Antibody Fv design against an HxlR family regulator

The target is a DNA-binding HxlR family transcriptional regulator from Catenuloplanes.

Target sequence: MTTQDAVDQLAASVFARHCTSRGILEDVAGKWGVLALAALNGGTYRFNALRRRVDGVSEKMLAQTLQALERDGLVRRDVQATIPPRVEYSLTPFGATVAGKVVELVELIQDEVDRRNVG

Starting Fv, with VH and VL each numbered sequentially: VH: EVQLVESGGGLVQPDGSLRLSCAVSGYSDINKFSMNWIRQTPGKGLEWVASVNPKGTTYYNPSVKGRITISRDGSKNTFYLQMNSLRAEDTAVYYCAKTREILVFKFLDVWGQGTLVTVSS VL: DIQLTQSPSSLSASVGDRVTITCRASKSGPYDIPIIINWYQQKPGRAPKLLIYAINLLKSGVPSRFSGSGSGTDFTLTISSLQPEDFATYYCQQFEDDTATFGQGTKVEIK

This is the structural model for those sequences.
């Protein structure tokens, strides 16, 4: 692979509106995507527990967010064979990596905001 | 950088009182974060004592409830721990420690160096 | 209330050894909300210092030989290759809203 081929692939995958990489980025970078991924870094959640952790999200918005993240391969939805059935959400290995980067980005931003509050 | 400096520790008689201070520098509005008091005795390790959140709500370890009061004064950038009816088991190094929140996570990111309280007759 | 129990209470190891410390919560969080563990290092005569937050997220400036893992009620701090400066006591900690609970600590001594 030449250096120009690597650059061309990156440009095609990240900046092209219809490419798979951009679609995943859009789902991750959305308000509820960031919060859902962060919360799921803390463990496996049932839907209503996750909704309580992600303050302010509606049932519809959280369901849509989780569906998109599952489709992107970041979130796994498991139905436990219990009585009654238990549906749980967790991160895939790739999802855990992405969630970690998201939290690091937010930490960086908060550090800068805190620096601005030095009187 | 946010810095925390505790003061007010010392030797006190049983049943006495002591007021600890936690002076905050490097931040202009101390009402925007939660503060905690944590103490350390040789036999117990770290023990959380009290906290106050941005809304001014206070929380206490049951072991000290009714004898200890946490408060703050924004005009002095200082948090306080008022300790009354002191007992030998209150002998410890007392730390203040700031809660940081990142998204849904909380942790104690900045700690003071501690102040020693010794309760003996 | 949730109690945290660390194991072992103390250990001795050589430089270069892999060290594992466990933290066990007495119960799950309310409403099946998962427990989130933070890890702190304390050297003699010093205040504690944050190493890992949110179970497995390494605080900026902390060496990569430290890692965290776990879920449910069982959590682990690992030091992949122990260094002389890692002689310290390690504490796990969690929040329930604005209240905090610490494990009893694990003292790591270098042989």
């Amino acid at each position: 692979m030449t250096t120009q081929d690597a650059v061309d692939q990156l440009a095609a995958s990240v900046f092209a509106r219809h490419c798979t990489s951009r679609g995943i980025l859009e789902d991750v970078a959305g308000k509820w995507g960031v919060l859902a991924l962060a919360a799921l870094n803390g463990g496996t959640y049932r839907f209503n527990a996750l909704r309580r952790r992600v303050d302010g999200v509606s049932e519809k918005m959280l369901a849509q967010t989780l569906q998109a993240l599952e489709r992107d391969g970041l979130v796994r939805r498991d139905v436990q064979a219990t009585i009654p059935p238990r549906v749980e959400y967790s991160l895939t290995p790739f999802g855990a990596t992405v969630a970690g980067k998201v939290v690091e980005l937010v930490e960086l931003i908060q550090d800068e905001v805190d620096r601005r509050n030095v009187g | 950088e946010v810095q925390l400096v505790e003061s007010g520790g010392g030797l006190v008689q049983p049943d006495g009182s002591l007021r600890l201070s936690c002076a905050v520098s490097g931040y202009s509005d101390i009402n925007k974060f939660s503060m905690n008091w944590i103490r350390q005795t040789p036999g117990k390790g770290l023990e959380w004592v009290a906290s106050v959140n941005p809304k001014g709500t206070t929380y206490y370890n049951p072991s000290v409830k009714g004898r200890i009061t946490i408060s703050r004064d924004g005009s002095k950038n200082t948090f306080y721990l008022q300790m009354n009816s002191l007992r030998a088991e209150d002998t410890a190094v007392y730390y203040c420690a700031k809660t940081r929140e990142i998204l849904v996570f909380k942790f104690l990111d900045v700690w003071g160096q501690g102040t020693l309280v010794t309760v003996s007759s | 209330d949730i109690q945290l129990t660390q194991s072992p209470s103390s250990l001795s190891a050589s430089v270069g050894d892999r060290v594992t410390i466990t933290c066990r919560a007495s119960k799950s969080g309310p409403y099946d909300i998962p427990i989130i563990i933070n890890w702190y290092q304390q050297k003699p005569g010093r205040a504690p210092k944050l190493l890992i937050y949110a179970i497995n997220l390494l605080k900026s400036g902390v060496p990569s030989r430290f890692s965290g893992s776990g879920s449910g009620t069982d959590f682990t701090l690992t030091i992949s290759s122990l260094q002389p400066e890692d002689f310290a006591t390690y504490y796990c900690q969690q929040f329930e809203d604005d209240t905090a609970t610490f494990g009893q600590g694990t003292k790591v001594e270098i042989k």

All structures and effects described here come from computation, and none has been measured experimentally.

1. The first candidate carries VL Y31R and D32N and ranks about level with the starting design, which remains the reference. VL Arg31 lies against target Arg52, as the tyrosine did, and adds a backbone hydrogen bond. Neutral VL Asn32 gives up the aspartate's salt bridges to target Arg46 and Arg86. Gains and losses may cancel.

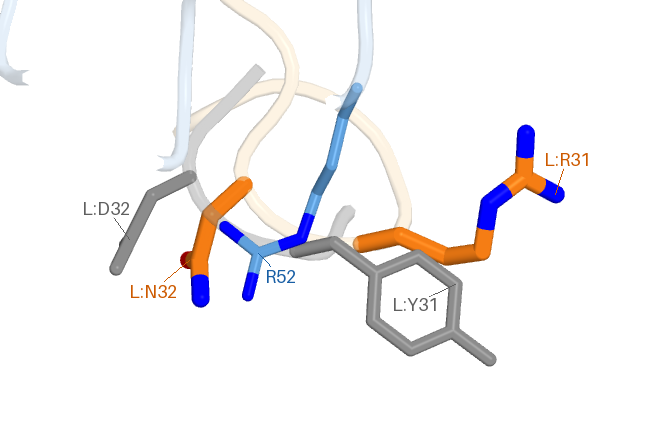
VL Y31R and D32N near target Arg52, with the old binder overlaid on the new pose, old side chains gray, new ones orange and target residues blue. In every panel, a dashed line is a polar contact in that particular model; the text goes by what most predictions agree on, which may be fewer bonds.

2. VH R100K, in CDR-H3, has essentially no predicted effect and is not kept. The lysine preserves the salt bridge to target Asp111 and adds one to Asp114. However, VH Asp109 now also lies near target Asp114, and repulsion may offset the gain.

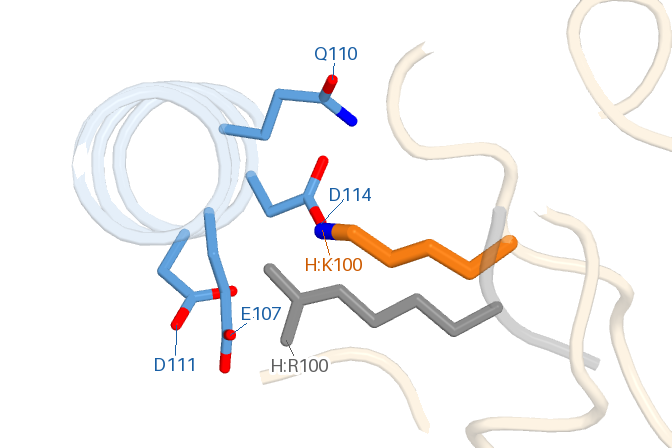
VH R100K with target Glu107, Gln110, Asp111 and Asp114.

3. VH L103I with VL I33R, I55P and L57N gives a poorer predicted binder, so the reference stands. VH Leu103 fills a hydrophobic patch of target Val34, Leu35, Ala38, Val103 and Val106, whereas isoleucine, branching closer to the backbone, reaches only Ala38 and Val106. VL Arg33 brings a like charge beside target Arg53. VL Pro55 and Asn57 contact target Asn41 in place of Gly42 and Val103. Lost packing and repulsion are plausible causes, though no edit is isolated.

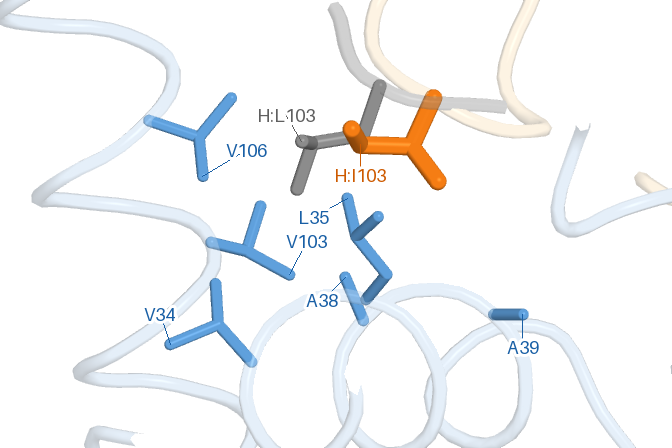
VH L103I with target Val34, Leu35, Ala38, Ala39, Val103 and Val106.

4. With VH G26V and R100N, the ranking hardly moves and the reference is unchanged. In CDR-H1, VH Val26 rests against target Val118, which glycine only grazed. VH Asn100 trades the salt bridge to target Asp111 for a hydrogen bond to Gln110, so a positive charge here seems dispensable in this combination.

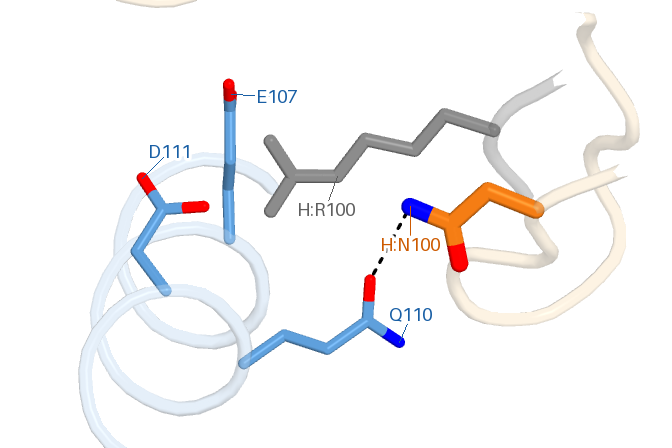
VH R100N with target Glu107, Gln110 and Asp111.

5. VH G26P alone is predicted to be neutral and is set aside. Proline also meets target Val118, while VL Asp32 loses its salt bridge to target Arg86. Neither substitution at VH 26 suggests much to gain from covering this valine near the target's C-terminus.

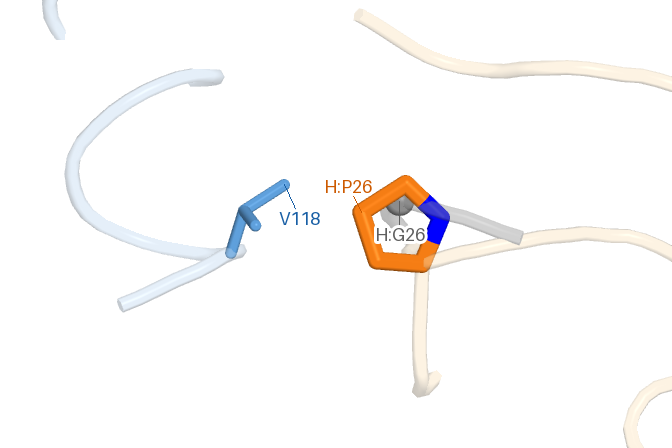
VH G26P beside target Val118.

6. The candidate with VH Y27K and VL N56D ranks alongside the reference without replacing it. VH Tyr27 only brushed target Asp114, and the lysine forms a main-chain hydrogen bond with target Asn117, which makes no direct use of its charge. In CDR-L2, VL Asp56 loses the asparagine's hydrogen bond to target Asn41. The exchange appears roughly even.

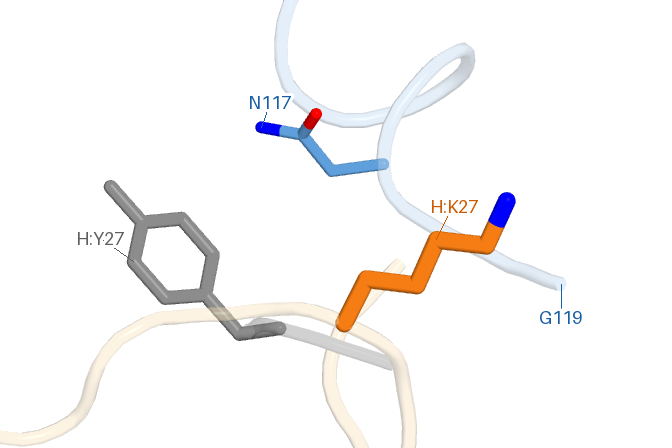
VH Y27K with target Asn117 and Gly119, the old binder overlaid on the new pose.

7. For VH R100A and I102P with VL Y53F and I55L, the predicted effect is strongly negative, and all are discarded. No reliable binding arrangement emerges, so only the old contacts can guide us. Alanine cannot keep the salt bridge from VH Arg100 to target Asp111, nor phenylalanine the hydrogen bond from framework VL Tyr53 to target Glu107. Proline may distort CDR-H3 where VH Ile102 met target Val106 and Glu107, and leucine reshapes the side chain facing target Gly42. Their separate contributions are unknown.

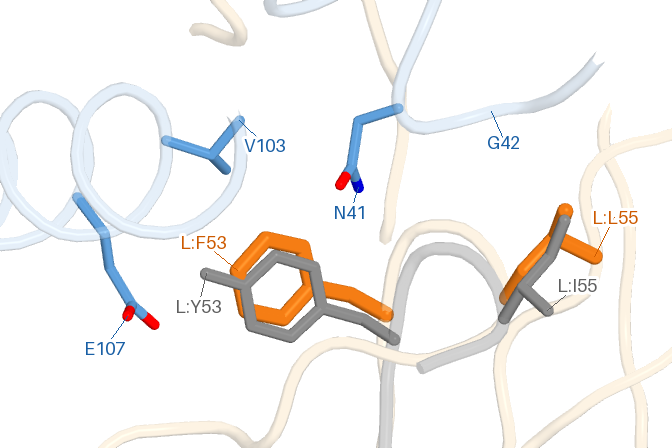
VL Y53F and I55L with target Asn41, Gly42, Val103 and Glu107.

8. VH S28R and VL Y31D leave the ranking much as it was and are not retained. Like the serine before it, VH Arg28 hydrogen-bonds to the backbone of target Asn117, and it also lies along Asn117 and Gly119. VL Asp31 replaces packing against target Arg52 with a backbone hydrogen bond. Losses elsewhere, including the contact of VH Leu103 with target Val103, may balance the additions.

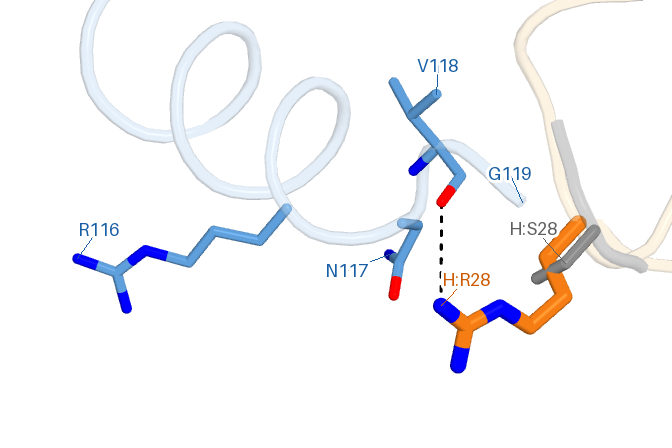
VH S28R with target Arg116, Asn117, Val118 and Gly119.

9. VH I102L is predicted to stabilize the complex, and this candidate becomes the reference. Leucine contacts the same target residues as isoleucine, Val106 and Glu107, and VH Arg100 gains a hydrogen bond to target Gln110. That bond also appears in candidates 1 and 6 without a net benefit, so the contacts do not fully explain the result. Leucine's shape may simply fit this helix better.

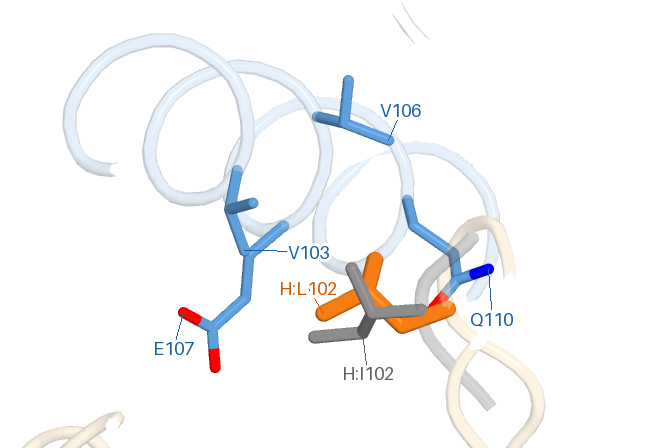
VH I102L with target Val103, Val106, Glu107 and Gln110.

10. VH L102K with VL N56Q ranks lower than the new reference and is dropped. VH Lys102 leaves target Val106 and Glu107 for Gln110 and a salt bridge with Asp111. The hydrogen bonds from VH Arg100 and Glu101 to target Gln110 disappear, and VL Gln56 loses the one to target Asn41. New salt bridges apparently fail to repay the lost packing and hydrogen bonds.

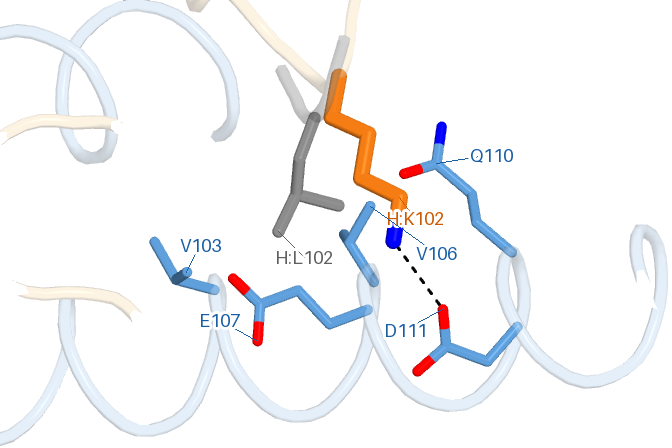
VH L102K with target Val103, Val106, Glu107, Gln110 and Asp111.

11. Combining VH L102T and V104D yields a much poorer predicted binder, and the reference holds. The complex cannot be modelled with confidence. Threonine offers less nonpolar surface than leucine to target Val106. VH Val104 sat against target Ala38, Ala39 and Arg53, and although aspartate could in principle pair with the arginine, burying its charge beside the alanines is probably costly. Either edit could be responsible.

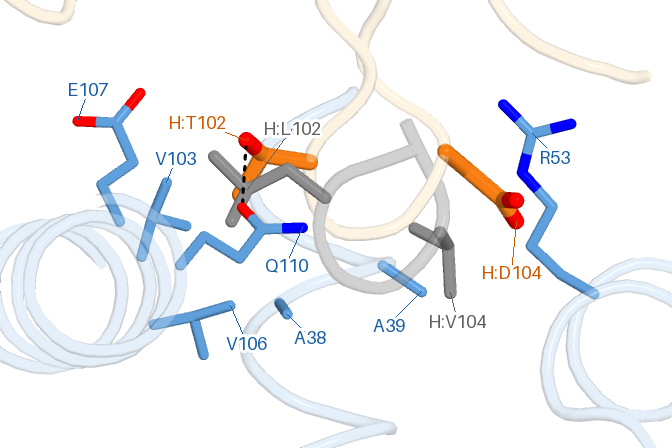
VH L102T and V104D with target Ala38, Ala39, Arg53, Val103, Val106, Glu107 and Gln110.

12. VH S28Y makes no appreciable difference to the ranking, and the reference keeps its serine. The hydrogen bond to the backbone of target Asn117 gives way to tyrosine packing against the same residue, seemingly an interaction of similar worth.

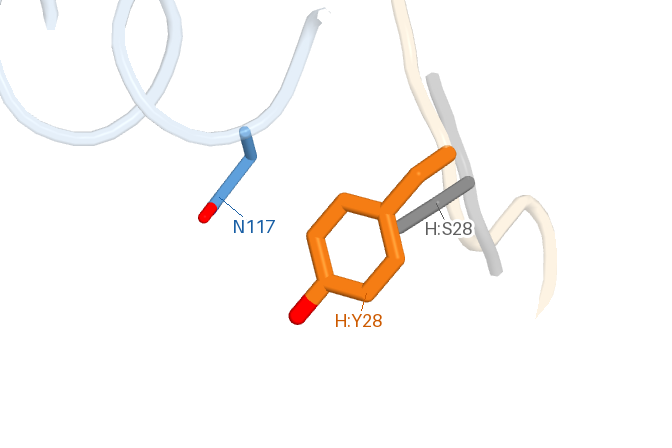
VH S28Y beside target Asn117.

13. The predicted effect of VH Y27F and F105Y with VL I36L and S60R is positive, and all four pass into the reference. VH Tyr105 keeps the ring's contacts with target Ala38 and Val103, and can now hydrogen-bond to the backbone of Ala38. VL Leu36 adds target Gly42 to its contact with Arg53. VL Ser60 had no stable partner, but the longer arginine forms a salt bridge with target Asp111, along with packing and a backbone hydrogen bond at Glu107. Meanwhile VH Phe27 and Ser28 loosen their hold on target Asn117. The gains plausibly outweigh that loss, but the credit belongs to the set.

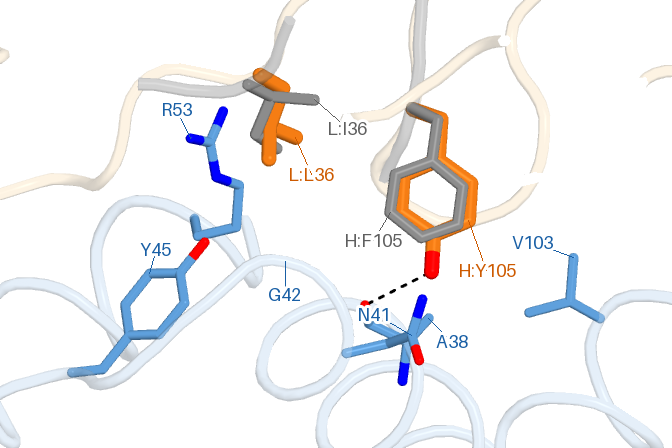
VH F105Y and VL I36L with target Ala38, Asn41, Gly42, Tyr45, Arg53 and Val103.

14. VH F27S and L103Q with VL I33V and P34D are predicted to destabilize the complex severely, and none is kept. There is no trustworthy model of the bound state. Glutamine would put a polar amide in the hydrophobic patch held by VH Leu103. In CDR-L1, valine shortens the side chain that met target Ala49 and Arg52, and aspartate replaces a rigid proline that lay against target Tyr45 and made a backbone hydrogen bond with Arg53. VH Phe27 had only faint contacts, making its loss a less likely cause.

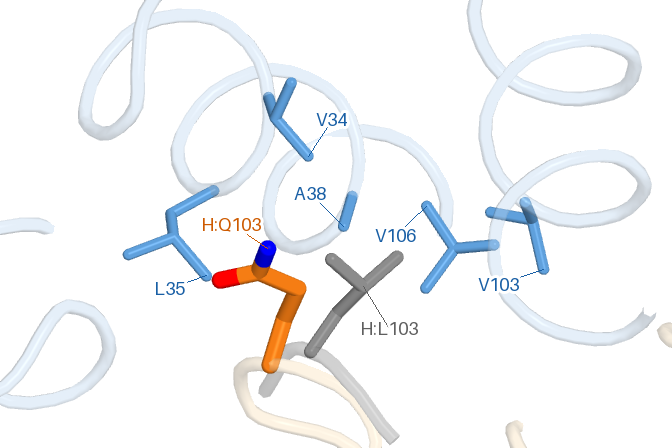
VH L103Q overlaid on the earlier design's pose, with target Val34, Leu35, Ala38, Val103 and Val106.

15. The candidate with VH S28Y and VL N56K ranks higher and takes over as the reference. VH Tyr28 settles against target Asn117, whereas serine now only skimmed Gly119. VL Lys56 lies along target Asn41 and hydrogen-bonds to its backbone. CDR-L1 gains contacts with target Tyr45, Ala49 and Arg52, though VL Tyr53 and Arg60 lose their hydrogen bonds to target Glu107. The neutral result of candidate 12 might point to the lysine, but there the tyrosine displaced a hydrogen bond that is already absent here, so either edit may contribute.

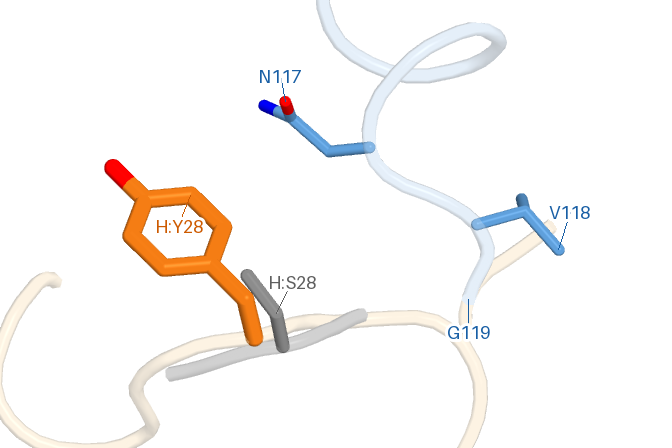
VH S28Y with target Asn117, Val118 and Gly119.

This last reference is the best design overall. It carries VH Y27F, S28Y, I102L and F105Y with VL I36L, N56K and S60R, has a confidently modelled interface, and is a far better predicted binder than the start.

Final sequence: VH: EVQLVESGGGLVQPDGSLRLSCAVSGFYDINKFSMNWIRQTPGKGLEWVASVNPKGTTYYNPSVKGRITISRDGSKNTFYLQMNSLRAEDTAVYYCAKTRELLVYKFLDVWGQGTLVTVSS VL: DIQLTQSPSSLSASVGDRVTITCRASKSGPYDIPILINWYQQKPGRAPKLLIYAIKLLKRGVPSRFSGSGSGTDFTLTISSLQPEDFATYYCQQFEDDTATFGQGTKVEIK

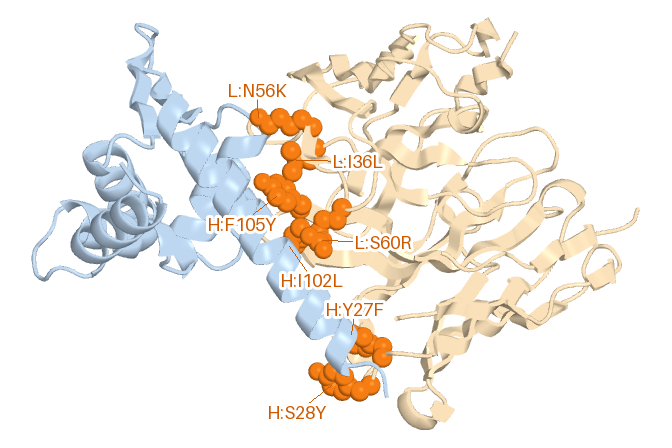
The whole final complex, with the target pale blue, the binder pale orange and side chains that differ from the start as orange spheres.

The predictions favor a hydrophobic CDR-H3 tip against the target's helices. They prefer leucine at VH 102 beside target Val106, and retain leucine at VH 103 among target Val34, Leu35, Ala38, Val103 and Val106, with valine at VH 104 over target Ala39. The best design adds tyrosine at VH 105, which both packs and reaches the backbone of target Ala38.

Around this core, the favored design sets VH Arg100 and VL Arg60 against target Asp111, and VL Asp32 and Asp97 against target Arg86 and Arg52, respectively. Nonpolar VL Ile33, Pro34 and Leu36 cover the surface around target Tyr45 and Arg53, while VL Lys56 reaches target Asn41 and VH Tyr28 meets target Asn117. VH 26 to 28 and VL 31 appear comparatively tolerant.

The predictions discourage polar or charged side chains and proline at VH 102 to 104, a switch to isoleucine at VH 103, and a positive charge beside target Arg53, although each was tested only alongside other edits. An extra salt bridge is not enough by itself: the favored designs add polar contacts while keeping the hydrophobic core packed.